Target, a putative ferrous iron regulator from Termititenax: MERNSKQQNERTLAVLKVFYKELLGLTAKKAAEQAEILASGISPEILERFCALIGHGQTHNIPTGPCCAQAKQFNAATVLPLNRLPLGVNAKVIYIRAAQDQALARLYELGVYPGQTLRIQQLYPTYILLVDGVRLAIDGRLAKLIYVEKI

Starting binder, a nanobody (VHH): QVQLVESGGGLVQPGGSLRLSCAASGFTLSDYNMGWFRQDPGKEREFVAALFGSGDGTAYADSVKGRFTISRDNAKNTLYLQMNNPKPEDTAVYYCAREPGGVIALRARYYDYWGQGTQVTVSS

Backbone model:
Amino acid sequence: MERNSKQQNERTLAVLKVFYKELLGLTAKKAAEQAEILASGISPEILERFCALIGHGQTHNIPTGPCCAQAKQFNAATVLPLNRLPLGVNAKVIYIRAAQDQALARLYELGVYPGQTLRIQQLYPTYILLVDGVRLAIDGRLAKLIYVEKI
Amino acid sequence: QVQLVESGGGLVQPGGSLRLSCAASGFTLSDYNMGWFRQDPGKEREFVAALFGSGDGTAYADSVKGRFTISRDNAKNTLYLQMNNPKPEDTAVYYCAREPGGVIALRARYYDYWGQGTQVTVSS
Repeated sequence: MERNSKQQNERTLAVLKVFYKELLGLTAKKAAEQAEILASGISPEILERFCALIGHGQTHNIPTGPCCAQAKQFNAATVLPLNRLPLGVNAKVIYIRAAQDQALARLYELGVYPGQTLRIQQLYPTYILLVDGVRLAIDGRLAKLIYVEKI
Repeated sequence: QVQLVESGGGLVQPGGSLRLSCAASGFTLSDYNMGWFRQDPGKEREFVAALFGSGDGTAYADSVKGRFTISRDNAKNTLYLQMNNPKPEDTAVYYCAREPGGVIALRARYYDYWGQGTQVTVSS
């Protein structure tokens, strides 16, 4: 009982710290502070959705949870980085690996997040994506971080 | 405090060339993505070209690709649009704009600061 609650608390904090740091751009200190506050009241269901948004636990060396087990069902051979998606092929975003800058938060703001459909309209000199009626330009480094599955 | 001032517009003949400039003050150009937009009277602003703050990437509207080149001079904190082989359809007011970083949106509403614009007229 207590060991399960301690492990759940540790995972909750880890997921929320990544969320605050990577998606909201907080410093590690502020991310930890806000994670402690939210962890005391967050439901398990909502936590699993946060875990999915950050690309699941295995991406960040975080203990797995129910959402991560479901993610293991998708075939790694059918999930590819965006830079290997053919031009004009519709695809669904599966997860995005964290970038070192605020690019992840900007992608989410502009509609590039897990579950969203996109396609590539141009590969060179810069990737141009069509995402829910919005055209975005990204560079090749960012394209390697966005993992998609063909529809 | 942030200001963008376009210059270099004017009348140009088809097949000629024109270079637009955008002098930036209040921020360092290479810290932000920058774009050029244009607007016909009564129409929405249309994306023309964009440059990542890193300098590693550009994006162009299909209608100008191969004819226009975006560039910058970091020492002068100035953005450029080189317009080669302009067509009458390129006649518009041209604006430079700043995009808060990470990803270049190809829609005007995602840009936070704008210049006043410079008129380009391509004779028919």

The site on the target combines helix residues Q102, R106, L107, L110 and L142, strand residues Q122, I128 and V134 through I138, and loop residues T126 and D139. Numbering runs sequentially along each chain and follows no antibody scheme. Every structure and binding outcome here is computed, not measured. Each mutant is made from, and compared with, the parent sequence, meaning the best binder so far.

The first mutant is R to D at position 107, in CDR3. I'd call it a predicted winner for binding the target. The starting binder has no reliable placement on the target, whereas the mutant settles into one, although binder D107 itself makes no lasting contact. The gain is therefore probably indirect. Reversing the charge may ease the approach to a site bearing target R106 and R135, or may change the shape of the loop. D107 joins the parent sequence.

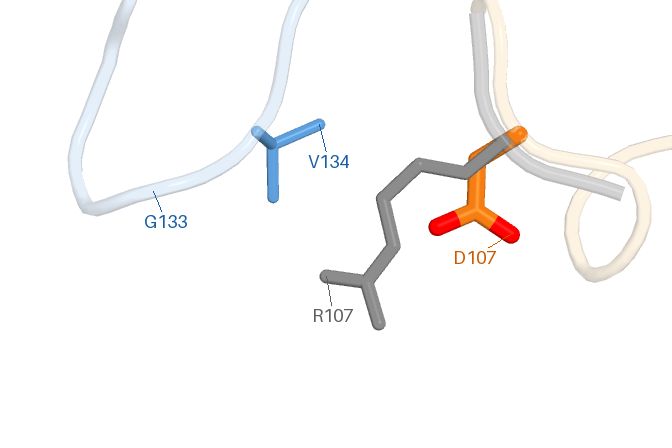
R to D at position 107 near target G133 and V134, with the old side chain gray, the new one orange and target residues blue. Dashes in these pictures mark polar contacts in a single prediction; a bond that most other predictions lack is treated as absent in the text.

Next is L to V at position 106, in CDR3. Computed against the parent sequence, the outcome is strongly negative for binding. Binder L106 rests against target I128, R135, L136 and A137, and its backbone hydrogen-bonds to that of R135. With valine, no dependable complex emerges. Valine is also hydrophobic, but it is shorter and branches next to the backbone, so I infer that leucine's reach and shape matter here. L106 stays.

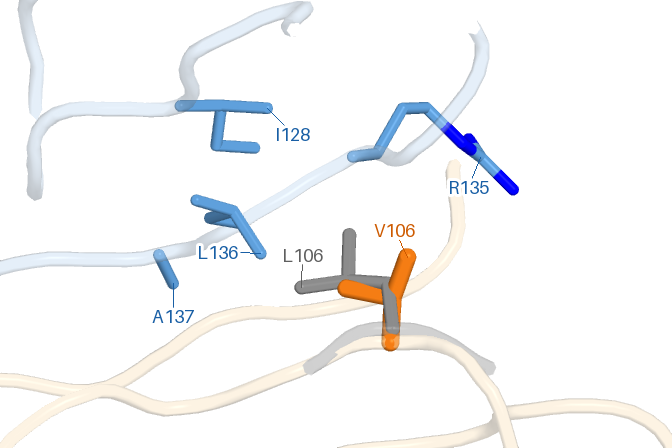
L to V at position 106, with target I128, R135, L136 and A137.

Against the target, P to I at position 100 together with G to L at position 102 makes for a worse predicted binder. In the parent's CDR3, P100 leans on target R106 and G102 grazes target L142. The mutant cannot be placed with confidence. Proline restricts the backbone and glycine permits unusual turns, so either replacement could distort the loop, but this pair does not separate their effects. Neither is kept.

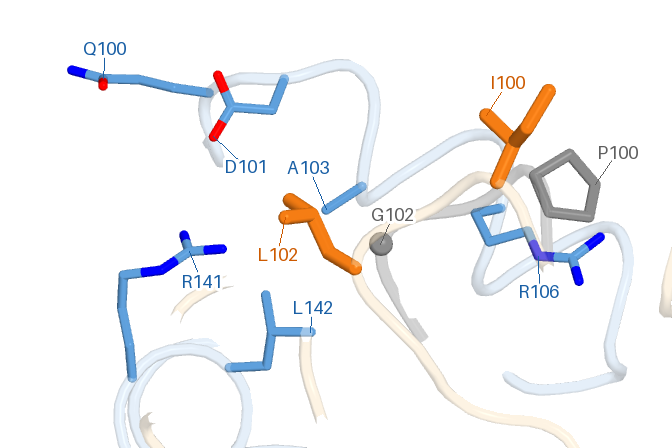
P to I at position 100 and G to L at position 102, with nearby target residues including R106, R141 and L142.

As for L to I at position 106 with Y to N at position 110, the binder is predicted to end up binding far worse. Before the change, binder L106 lies along the target strand at R135 through A137, while binder Y110, also in CDR3, touches target L110 and has a backbone hydrogen bond to target R106. Afterward the binding geometry is unresolved. Altered branching, the missing aromatic ring or both could be responsible. The parent sequence stands.

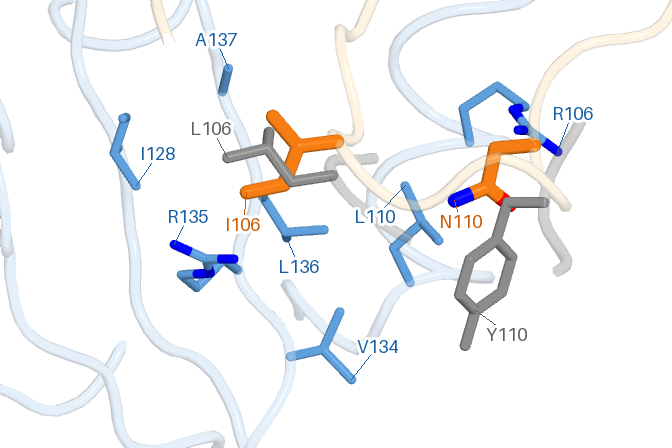
L to I at position 106 and Y to N at position 110, with target R106, L110, I128 and V134 through A137.

I'd call G to D at position 57, in CDR2, neutral for predicted binding. Binder G57 only brushes target T126. The aspartate makes fuller contact with T126, but also brings its negative charge close to target D139. Better packing and charge repulsion plausibly cancel, and the parent sequence keeps its glycine.

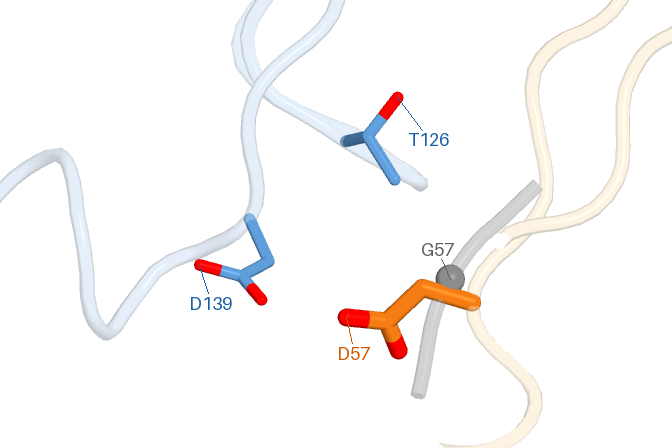
G to D at position 57, with target T126 and D139.

Computed against the parent sequence, P to H at position 100 plus L to A at position 106 is strongly negative for binding. The mutations replace the proline that sits against target R106 and cut back the leucine that covers target I128 and R135 through A137. No trustworthy pose remains. Lost hydrophobic packing is a likely contributor, though the histidine may add a cost of its own. Both are dropped.

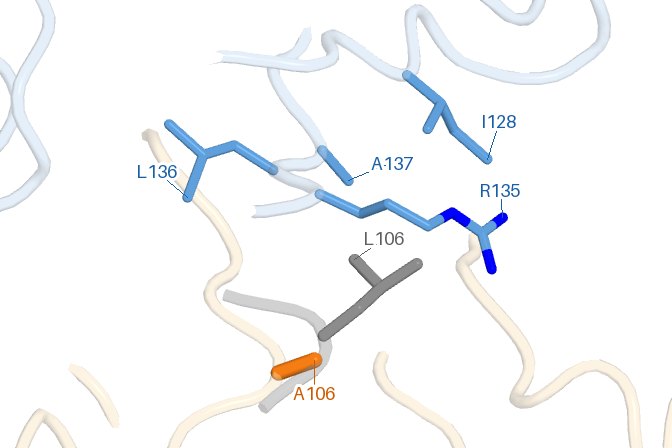
L to A at position 106, with target I128 and R135 through A137.

Against the target, I to K at position 104, in CDR3, makes for a far worse binder in the prediction. Binder I104 pairs backbone to backbone with target A137 and also packs against it. The lysine mutant has no settled placement. Lysine could in principle form the same backbone bond, so I suspect the side chain: a flexible, charged group is costly to hold against a nonpolar stretch of strand. I104 stays.

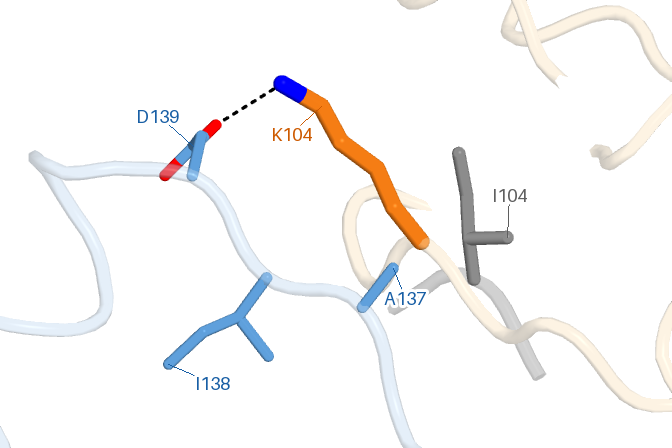
I to K at position 104, with target A137, I138 and D139.

As for G to W at position 101, in CDR3, the modelled binder ends up binding worse. Binder G101 has only a glancing contact with target R106, and with tryptophan the complex becomes uncertain. The large, rigid ring may not fit where the loop passes the target helix. The mutation is not carried forward.

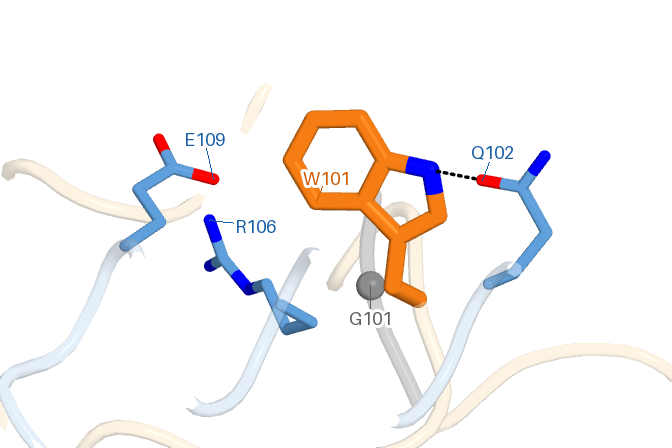
G to W at position 101, with target Q102, R106 and E109.

I'd call P to V at position 100 a predicted loser for binding the target. The proline's contact with target R106 gives way to a complex that cannot be modelled reliably. Here position 100 changes alone, and valine is close to proline in size and is also nonpolar. That suggests the ring's hold on the backbone is what counts. P100 stays.

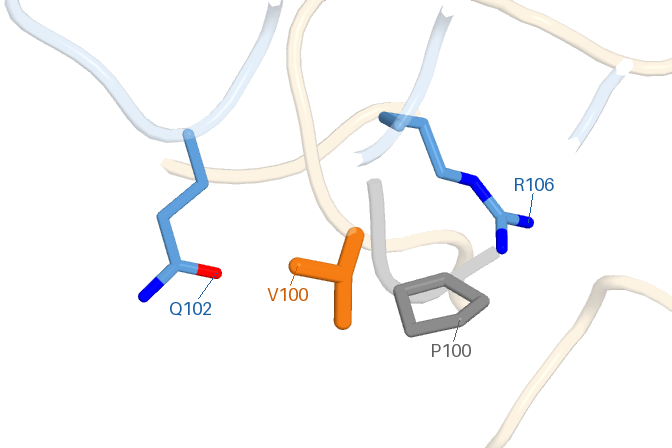
P to V at position 100, with target Q102 and R106.

The next mutant is E to W at position 99, in CDR3, and its computed outcome against the parent sequence is negative for binding. Binder E99 forms a salt bridge with target R106, while the tryptophan mutant finds no convincing position. A slim polar side chain has become a bulky aromatic one, which may crowd the arginine and offers it no oxygen to bond with. The parent sequence is unchanged.

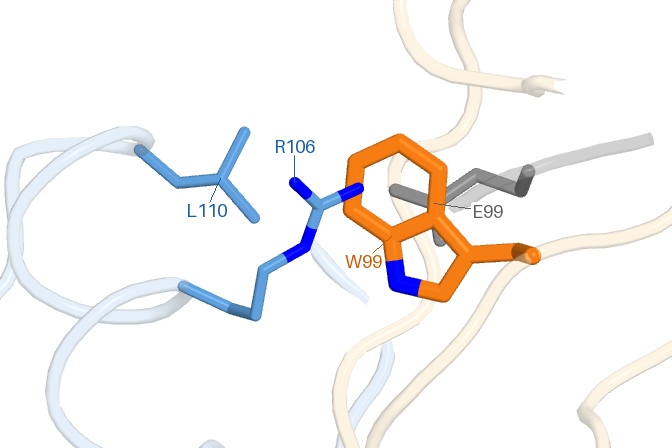
E to W at position 99, with target R106 and L110.

Against the target, L to A at position 106 on its own makes for a far worse predicted binder. Alanine's methyl group cannot span the surface that leucine covers on target I128, R135, L136 and A137, and the pose is again undefined. This mutation is thus enough for a large loss without histidine at position 100. Taken with valine, it points to a need for leucine's longer side chain, which is retained.

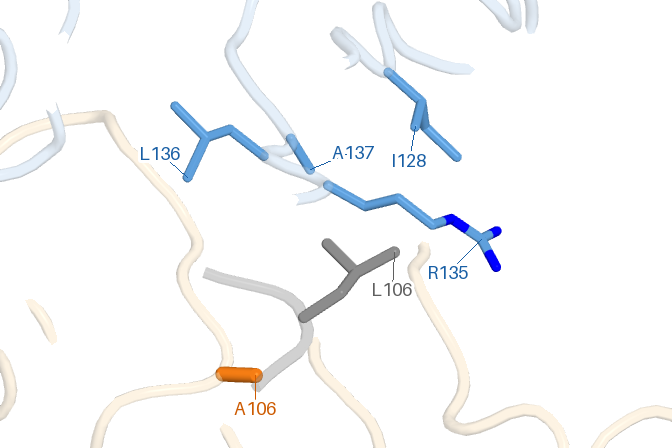
L to A at position 106, shown beside target I128, R135, L136 and A137.

As for E to Q at position 99, the binder is predicted to end up binding far better. The salt bridge from binder E99 to target R106 becomes a hydrogen bond from Q99. Glutamine keeps the length of glutamate without the charge, so it may satisfy the arginine while paying less to shed water at the interface. Together with tryptophan, this suggests that a slim polar partner matters more than an opposite charge. Q99 joins D107 in the parent sequence.

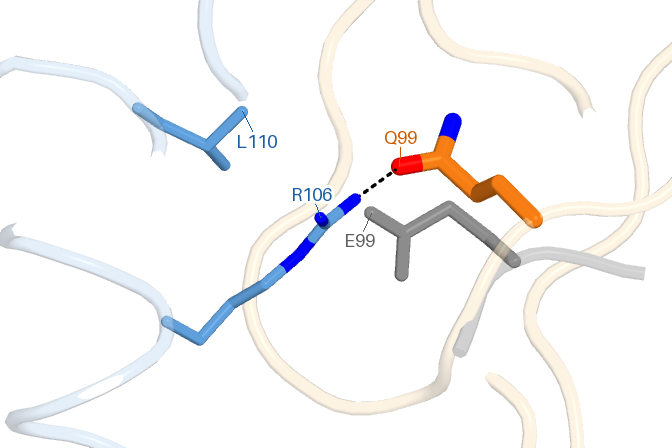
E to Q at position 99, with target R106 and L110.

I'd call V to I at position 103, in CDR3, a loser for computed binding. Binder V103 sits between helix and strand, among target R106, L107, L110, L136 and I138, with a backbone hydrogen bond to R106. Isoleucine keeps those packing partners and reaches target L142 as well, but the hydrogen bond disappears. The extra carbon may overfill the pocket and nudge the backbone away. V103 stays.

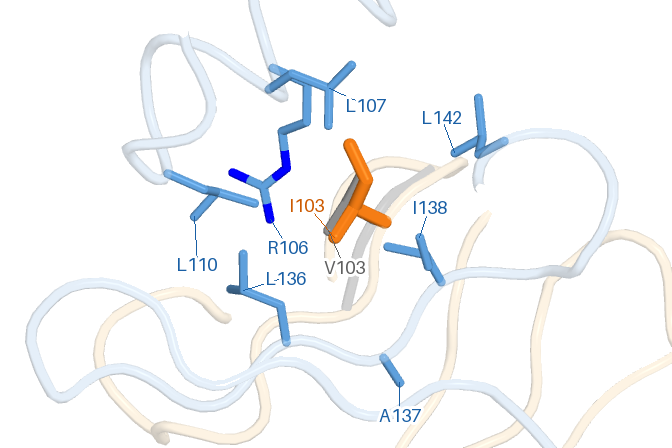
V to I at position 103, with target R106, L107, L110, L136 through I138 and L142.

Computed against the parent sequence, N to D at position 33, in CDR1, is positive for binding. Neither residue holds a steady contact with the target, and the differences appear in CDR3. Relative to the current parent, binder I104 gains packing against target A137, and binder L106 gains target L136 while letting go of target I128. The aspartate may influence how CDR3 is seated, but the contacts do not show how. D33 is carried forward.

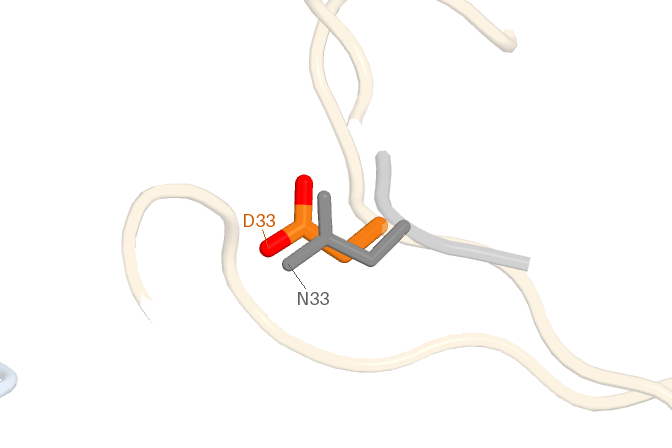
N to D at position 33, with no target residue near enough to be drawn.

Against the target, A to W at position 105, in CDR3, makes for a far worse predicted binder. Binder A105 lightly brushes target L110, R135 and L136, and with tryptophan no reliable arrangement of the two proteins appears. The position lies between binder I104 and L106, so I suspect the large ring lacks room and pushes both away from the target strand they pair with. A105 stays.

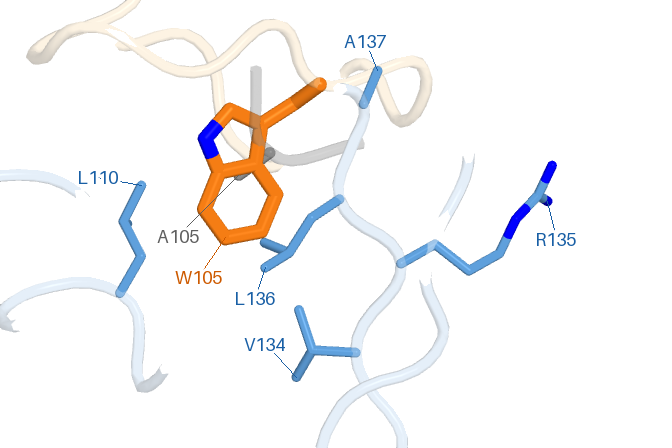
A to W at position 105, with target L110 and V134 through A137.

As for T to G at position 58 together with G to V at position 101, the binder is predicted to end up binding better. In CDR2, G58 preserves the backbone hydrogen bond that T58 makes to target T126. In CDR3, V101 skims target Q102 as well as R106, which the glycine already grazes. Elsewhere, binder F52 gains contact with target D139. Glycine may let CDR2 settle closer, and valine seems to fit where tryptophan does not, but neither mutation can be credited alone. Both are kept.

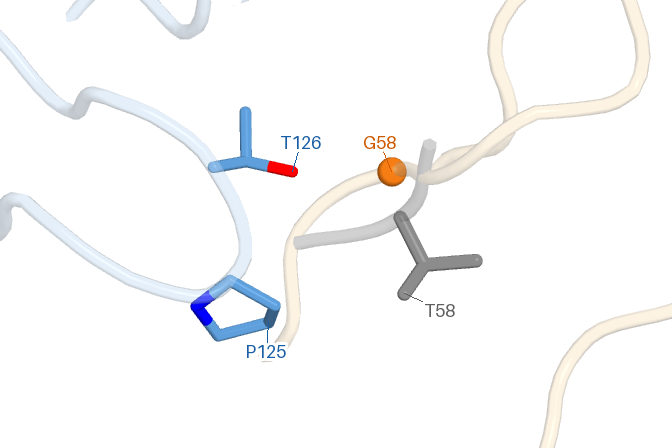
T to G at position 58, with target P125 and T126.

The best design overall is: QVQLVESGGGLVQPGGSLRLSCAASGFTLSDYDMGWFRQDPGKEREFVAALFGSGDGGAYADSVKGRFTISRDNAKNTLYLQMNNPKPEDTAVYYCARQPVGVIALDARYYDYWGQGTQVTVSS

It carries N to D at position 33, T to G at position 58, E to Q at position 99, G to V at position 101 and R to D at position 107. It is predicted to bind far better than the starting nanobody, and its interface is modelled with confidence.

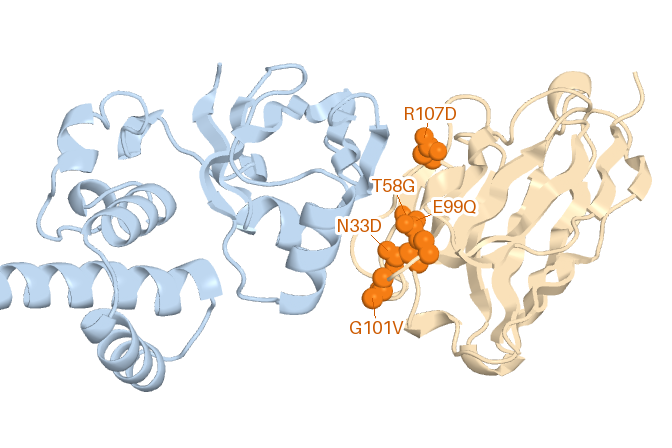
The whole final complex, with the target pale blue, the binder pale orange and the side chains that differ from the start as orange spheres.

For this target, the predictions favor a CDR3 that pairs with the strand while packing against the neighboring helix. Binder I104 and L106 make backbone hydrogen bonds to target A137 and R135, respectively, and both positions favor hydrophobic side chains, with leucine the best of those tried at 106. Between them, small A105 touches target L110. Binder V103 fills the largely nonpolar pocket between helix and strand. Target R106 is best met by a neutral hydrogen-bonding Q99 and a rigid P100.

Around that core, binder Y110 lies against target L110 and V134, and binder F52 covers target T126 and A137 through D139. The backbone of binder G58 bonds to target T126, and framework K65 bonds to target Q122. Aspartate is favored at binder positions 33 and 107, despite making no steady contact.

The predictions argue against shortening binder L106, putting lysine at 104, replacing P100, enlarging V103 or placing tryptophan at 99, 101 or 105. In this loop they reward side chains that fit closely over those that simply add bulk.